Engineer: The target is a DUF3562 domain-containing protein from Microbacteriaceae.

Target sequence: MPRQSVEEETFEQIVARLEVTHPDISRTDIESATRIEFDALTGRPVRDYIPILVERATKKRLSNGRSSSLV

Starting minibinder: SNPKLPRFSREDVRMAAEAVEDMLEELEQAKKLSPAKRRAYLAIVRKAARVLRKFLERAEKNEAAAEKDEELQREIHKDLHKVVKIIMSQ

Backbone model:
Amino acid sequence: MPRQSVEEETFEQIVARLEVTHPDISRTDIESATRIEFDALTGRPVRDYIPILVERATKKRLSNGRSSSLV
Amino acid sequence: SNPKLPRFSREDVRMAAEAVEDMLEELEQAKKLSPAKRRAYLAIVRKAARVLRKFLERAEKNEAAAEKDEELQREIHKDLHKVVKIIMSQ
């Protein structure tokens, strides 16, 4: 039973939640931002809090980068 | 020895504490949640914030001792799992 599918499911759930709350941003851009933040934590041994960190960091990236571009 | 539970570092806890505090602010303003659910979520997230702050206060005095404190490490893991369940249930 692969443990990798748990983190893949977590990644997909974060993307899905961010799509709902950011309908003006493409899924491709949300996936790219989420992957960057998720990958930044690859070497960390404590995996239980990753969803907390990734979702927050991704929200900030999407808000700052895309908002600045749209203005 | 052969630890089975990975340990939170000071940097890990600092990042988690910032995220948990942002979540507290969001929950306090989430008027669309039922009062019972909002109160239950706030209790869980407030507890997590307290445990993370306790770690950071102890780590300021002795970082190695805080990181090796198995009871504190277990408490952080338990409380953050509950916070993750809240996030993933929404």

Analyst: All structures and outcomes here are computed, not measured in experiments.

Engineer: The first mutant changes the binder's Glu26 to Ile and Met88 to Tyr. Glu26 forms a salt bridge with target Lys59, and Met88 rests against target Gln13. Is this likely to harm binding?

Analyst: Yes, it is predicted to be harmful. Tyr88 hydrogen-bonds with target Gln13 and Glu55, but Ile26 has no lasting contact. Losing the salt bridge may outweigh the gains, though the substitutions cannot be judged separately.

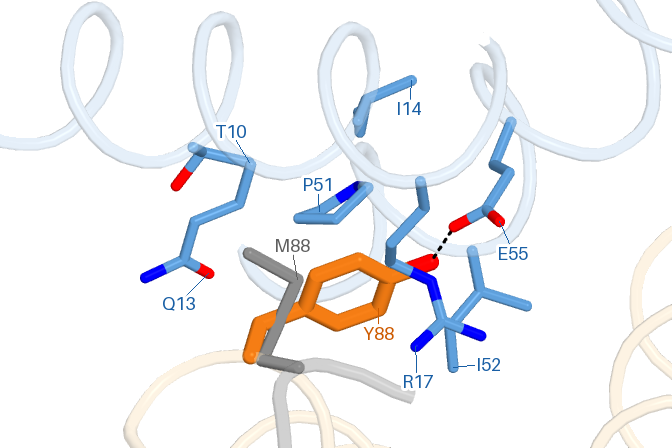
Met88 to Tyr near target Gln13, Pro51 and Glu55, with the old side chain gray, the new one orange and target residues blue. These views use one predicted model apiece and draw its polar contacts as dashes; a bond that most other predictions lack is treated as absent in the text.

Engineer: Could Phe8 to His with Glu26 to Ile wreck binding? Phe8, in a binder loop, lies against target Val46 and Tyr49, while Glu26 has that salt bridge.

Analyst: Binding is predicted to worsen. His8 only grazes target Val46, and Ile26 only grazes target Ile52. Giving up both hydrophobic packing and a charge pair probably explains it.

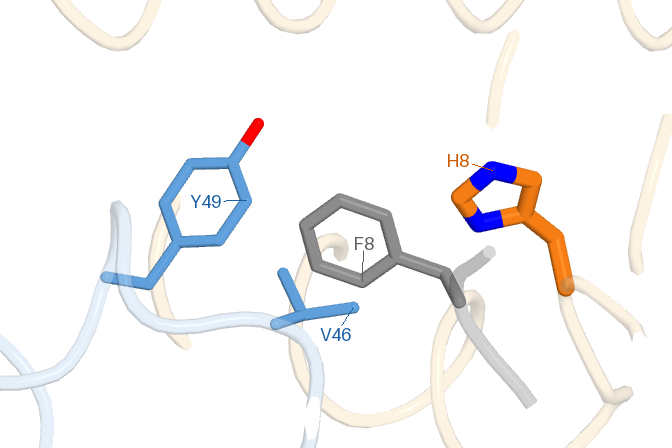
Phe8 to His beside target Val46 and Tyr49.

Engineer: In helix 1, Glu18 brushes target Arg56, and Ala19 sits against target Ile52 and Arg56. Glu18 to Gln with Ala19 to Asp would impair recognition. True?

Analyst: True, and severely, in the prediction. No reliable binding arrangement emerges. Burying a charge against that isoleucine may be costly, but the Glu18 substitution could contribute.

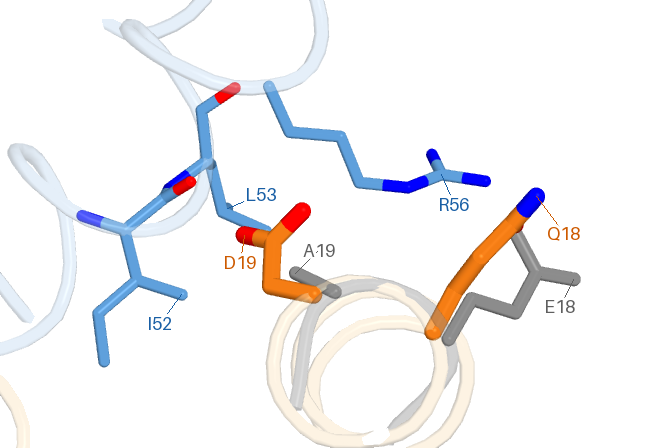
Ala19 to Asp and Glu18 to Gln, overlaid on the earlier pose near target Ile52, Leu53 and Arg56.

Engineer: Evaluate Phe8 to Lys with Gln90 to His. Phe8 covers target Val46 and Tyr49, and the terminal Gln90 has a backbone hydrogen bond with target Arg17.

Analyst: It is expected to fall far below the working design, still the starting sequence. Its placement is uncertain. Lysine may suit that hydrophobic patch poorly, particularly near target Arg44, although His90 could share the blame.

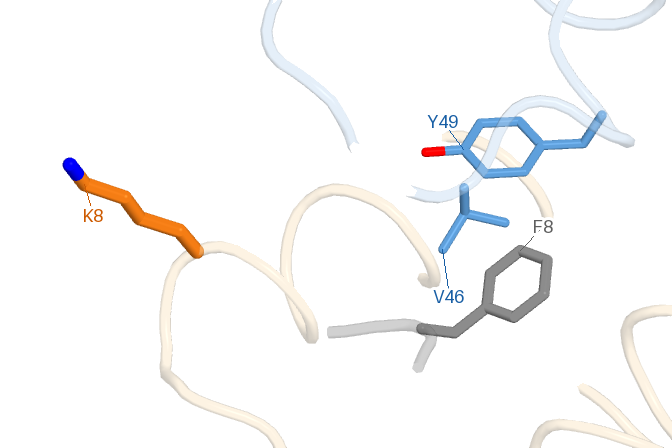
Phe8 to Lys, overlaid on the earlier pose by target Val46 and Tyr49.

Engineer: Does Asp12 to Thr with Ala19 to Leu weaken or strengthen association? Asp12 pairs with target Arg44, and Ala19 meets target Ile52 and Arg56.

Analyst: It greatly weakens predicted association, leaving no dependable pose. Threonine cannot form the salt bridge, and leucine may crowd the space alanine fits. Either could be responsible.

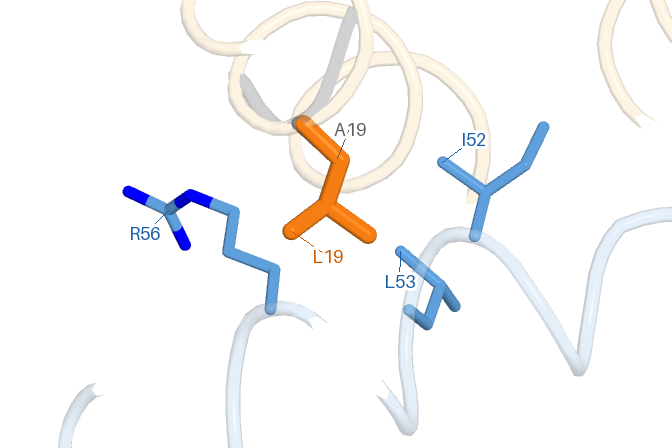
Ala19 to Leu, overlaid on the earlier pose near target Ile52, Leu53 and Arg56.

Engineer: Is Ala16 to Pro likely to be harmful? Ala16, in helix 1, hardly reaches target Leu53.

Analyst: Yes, likely harmful. Pro16 does press against target Leu53, but the bridge from binder Glu11 to target Arg44 disappears. Proline lacks the backbone hydrogen a helix needs, so it may distort this stretch.

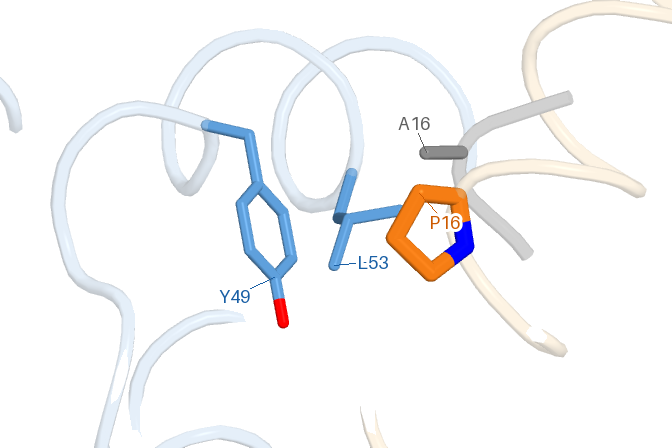
Ala16 to Pro beside target Tyr49 and Leu53.

Engineer: Met23 has no consistent target contact. Should I worry about Met23 to Val?

Analyst: No, predicted binding stays about the same. Val23 also stays clear of the target, which probably explains the tolerance, though binder Asp22 loses its packing against target Arg56. The substitution is not kept.

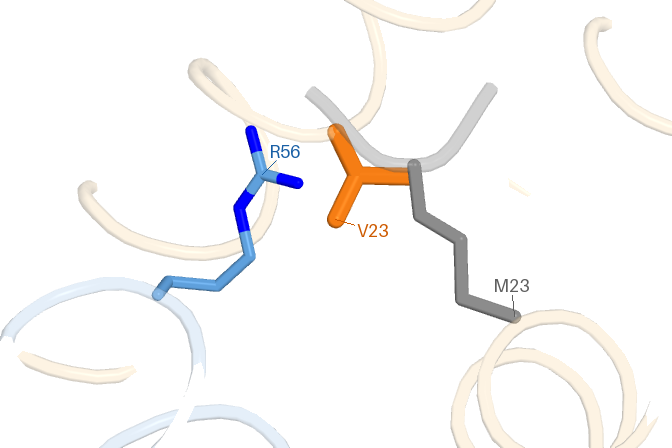
Met23 to Val, shown with target Arg56.

Engineer: Asp12 to Gly, at the salt bridge with target Arg44, would impair recognition. True?

Analyst: True, predicted recognition suffers badly, and the model cannot place the binder with confidence. Glycine removes the charge and may also loosen the helix.

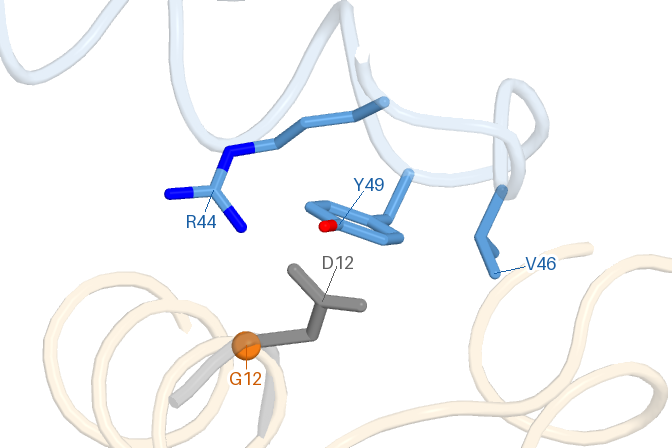
Asp12 to Gly, overlaid on the earlier pose near target Arg44, Val46 and Tyr49.

Engineer: How does Asp12 to Asn, at that same bridge, compare with the working design?

Analyst: It probably underperforms, though less drastically than glycine. The pose is again uncertain. Asparagine keeps roughly aspartate's shape, so the negative charge itself seems to matter.

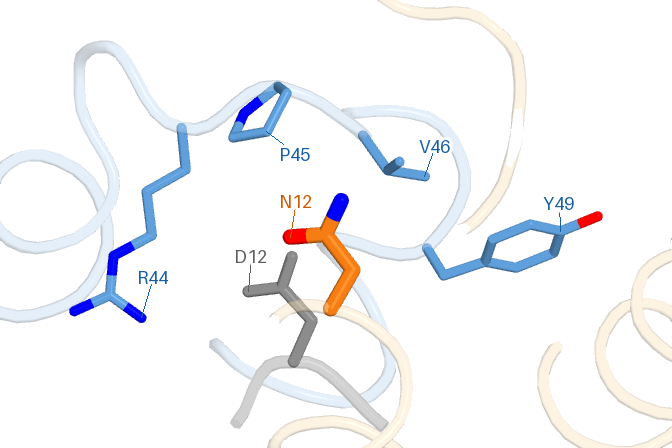
Asp12 to Asn near target Arg44, Pro45, Val46 and Tyr49.

Engineer: Does Gln29 to Lys with Ile87 to His weaken or strengthen association? Gln29 has no stable target contact. Ile87, in helix 4, touches target Ile52 and has a backbone hydrogen bond with target Arg17.

Analyst: It strengthens predicted association, and both substitutions enter the working design. His87 retains those contacts and adds hydrogen bonds to target Arg17 and Glu55, while Lys29 makes no lasting contact. A polar ring plausibly suits this charged edge, though its effect is not isolated.

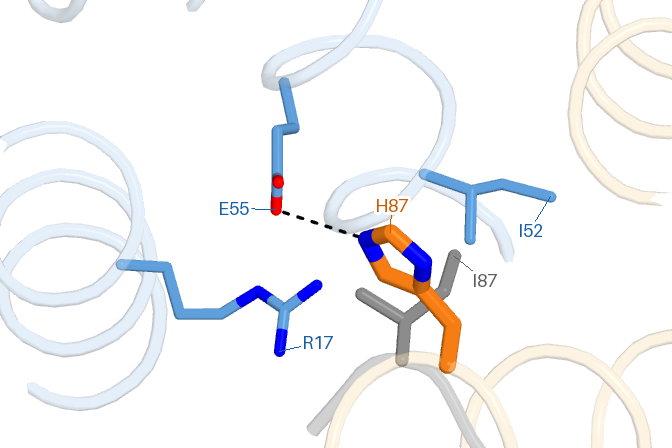
Ile87 to His among target Arg17, Ile52 and Glu55.

Engineer: Is Ala16 to Leu likely to hurt, given alanine's faint contact with target Leu53?

Analyst: No, it is likely beneficial, and it joins the working design. Leu16 nestles against target Tyr49 and Leu53, and binder His81 gains a hydrogen bond to that tyrosine. Leucine seems to fill hydrophobic space while, unlike proline, supporting the helix.

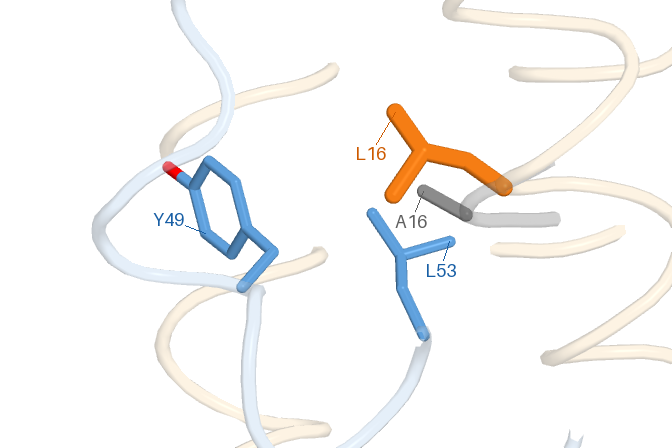
Ala16 to Leu beside target Tyr49 and Leu53.

Engineer: Should Leu80 to Gln with Met88 to Ser worry me? Leu80 leans on target Tyr49. Met88 now contacts target Pro51 and Arg17, with a backbone hydrogen bond to the arginine.

Analyst: Yes, binding is predicted to worsen sharply, with no trustworthy pose. Making both side chains polar probably strips helix 4 of hydrophobic packing, but their shares are unknown.

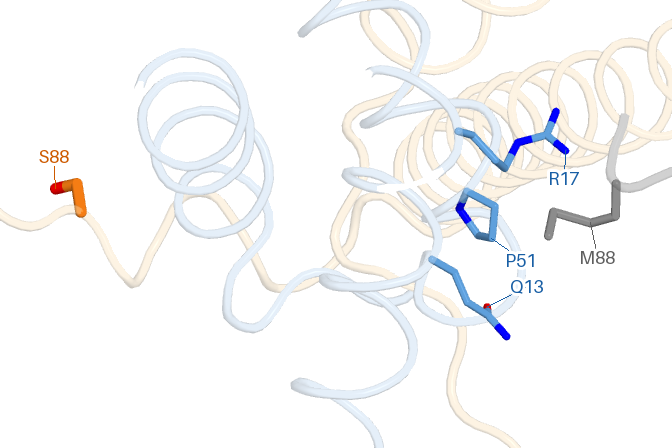
Met88 to Ser, overlaid on the earlier pose near target Gln13, Arg17 and Pro51.

Engineer: Val84 sits against target Tyr49 and Ile52. Val84 to Tyr would impair recognition. True?

Analyst: True, the predicted loss is large. Tyr84 keeps both contacts and adds target Pro51, but binder His77 and His81 lose their hydrogen bonds to target Tyr49. The bulky ring may push its neighbors out of position.

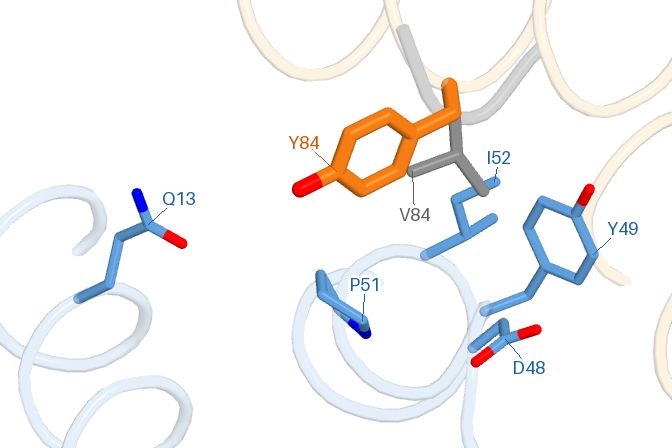
Val84 to Tyr near target Asp48, Tyr49, Pro51 and Ile52.

Engineer: Evaluate Glu18 to His with Leu80 to Ala. Glu18 now skims target Lys60, and Leu80 contacts target Tyr49.

Analyst: It probably underperforms the working design. His18 barely reaches target Arg56. Ala80 still meets target Tyr49, but the bonds from binder His77 and His81 to that tyrosine vanish. Reduced support for the ring or the lost negative charge could explain it.

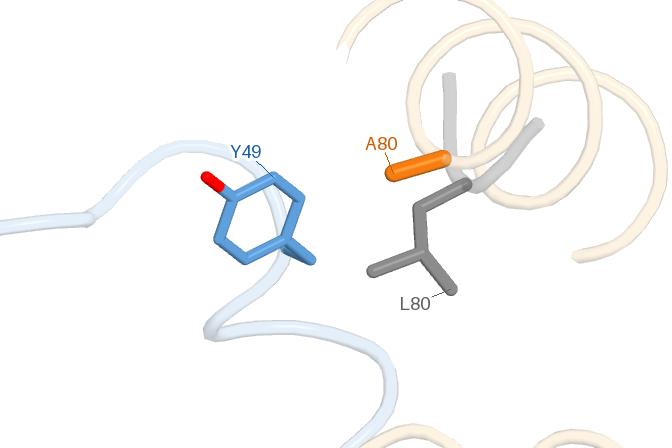
Leu80 to Ala beside target Tyr49.

Engineer: Does His81 to Thr with Met88 to Phe weaken or strengthen association? His81 hydrogen-bonds to target Asp48 and Tyr49, and Met88 lies against target Arg17 and Pro51.

Analyst: It weakens it greatly in the model. Phe88 additionally reaches target Gln13 and Ile14, but Thr81 scarcely touches target Tyr49 and makes neither hydrogen bond. The extra packing apparently cannot compensate, or the ring itself fits poorly.

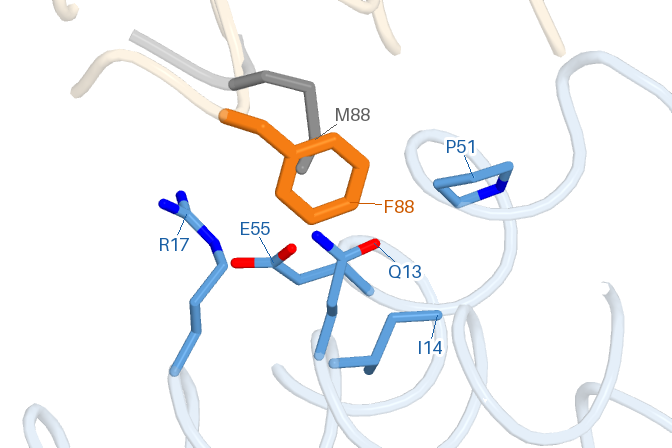
Met88 to Phe near target Gln13, Ile14, Arg17 and Pro51.

Engineer: Is Ser9 to Asp with Leu16 to Arg likely to be harmful? Ser9 lightly touches target Arg44, and Leu16 fits against target Tyr49 and Leu53.

Analyst: Yes, likely very harmful, with no convincing pose. Arginine probably puts a charge where hydrophobic packing is favored, though Asp9 may also matter.

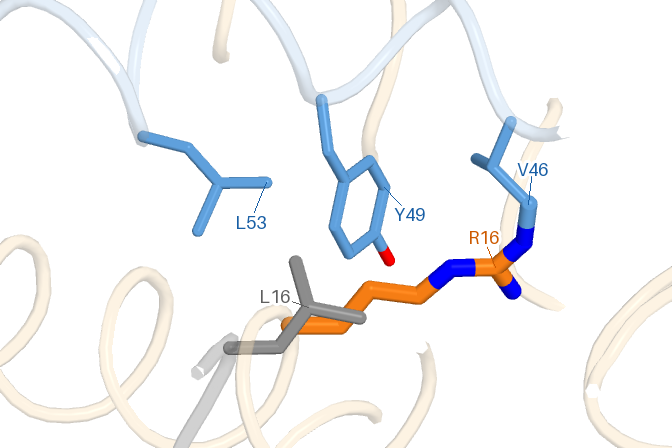
Leu16 to Arg, overlaid on the earlier pose near target Val46, Tyr49 and Leu53.

Engineer: Could Asp22 to Lys with Val84 to Ser wreck binding? Asp22 forms a salt bridge with target Arg56, and Val84 contacts target Tyr49 and Ile52.

Analyst: Yes, predicted binding is much worse. Lys22 hardly meets target Arg56, and both Ser84 and binder His81 lose hold of target Tyr49. Charge repulsion and reduced packing may both contribute.

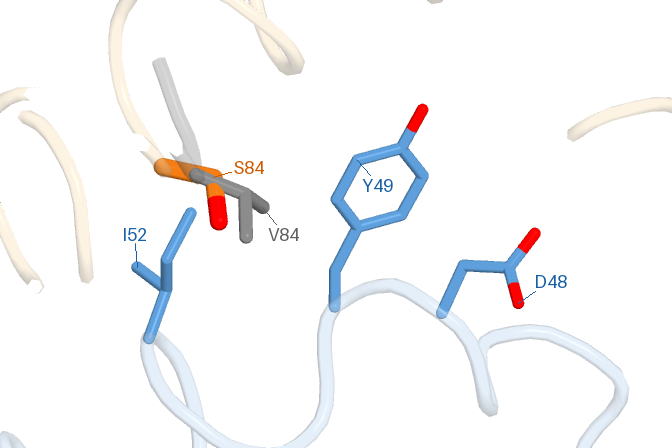
Val84 to Ser near target Asp48, Tyr49 and Ile52.

Engineer: Arg7 grazes target Pro45, and Phe8 rests on target Val46 and Tyr49. Arg7 to Val with Phe8 to Leu would impair recognition. True?

Analyst: Not true, recognition is predicted to improve, and both are kept. Val7 still only grazes target Pro45, while Leu8 shifts onto that proline. Binder His81 loses its hydrogen bond to target Tyr49, so contacts don't clearly explain the gain. Leucine may suit the loop, or removing a positive charge near target Arg44 may help.

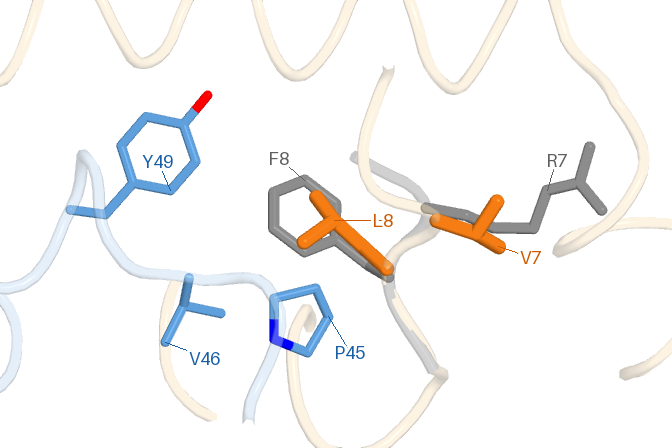
Phe8 to Leu and Arg7 to Val near target Pro45, Val46 and Tyr49.

Engineer: Which design is best overall?

Analyst: The one carrying Arg7 to Val, Phe8 to Leu, Ala16 to Leu, Gln29 to Lys and Ile87 to His. It is predicted to bind far better than the start, with a confidently modelled interface.

Final sequence: SNPKLPVLSREDVRMLAEAVEDMLEELEKAKKLSPAKRRAYLAIVRKAARVLRKFLERAEKNEAAAEKDEELQREIHKDLHKVVKIHMSQ

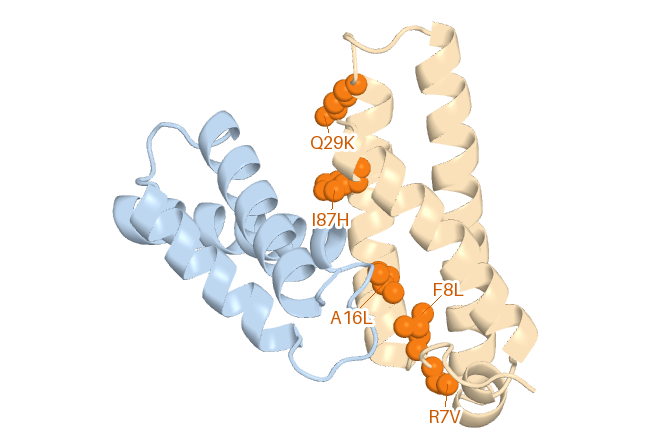
The final complex, with the target pale blue, the binder pale orange and side chains that differ from the start as orange spheres.

Engineer: What does this target want from a binder?

Analyst: The predictions favor hydrophobic packing bordered by matching charges. On the binder, Leu16, Leu80 and the compact Val84 cover the target's Tyr49, Ile52 and Leu53. Leu8 meets target Pro45, and Met88 meets target Gln13 and Pro51.

Along helix 1, acidic side chains are favored: Glu11 and Asp12 for target Arg44, Glu18 and Asp22 for target Arg56, and Glu26 for target Lys59. On helix 4, histidines at 77, 81 and 87 hydrogen-bond to target Tyr49, Asp48 and Glu55, respectively.

The clearest things to avoid are neutralizing binder Asp12, proline at 16 and a bulky ring at 84. Paired substitutions also argue, less directly, against enlarging binder Ala19, removing the other acids, or putting polar or charged side chains at binder positions 8, 16, 80 and 84.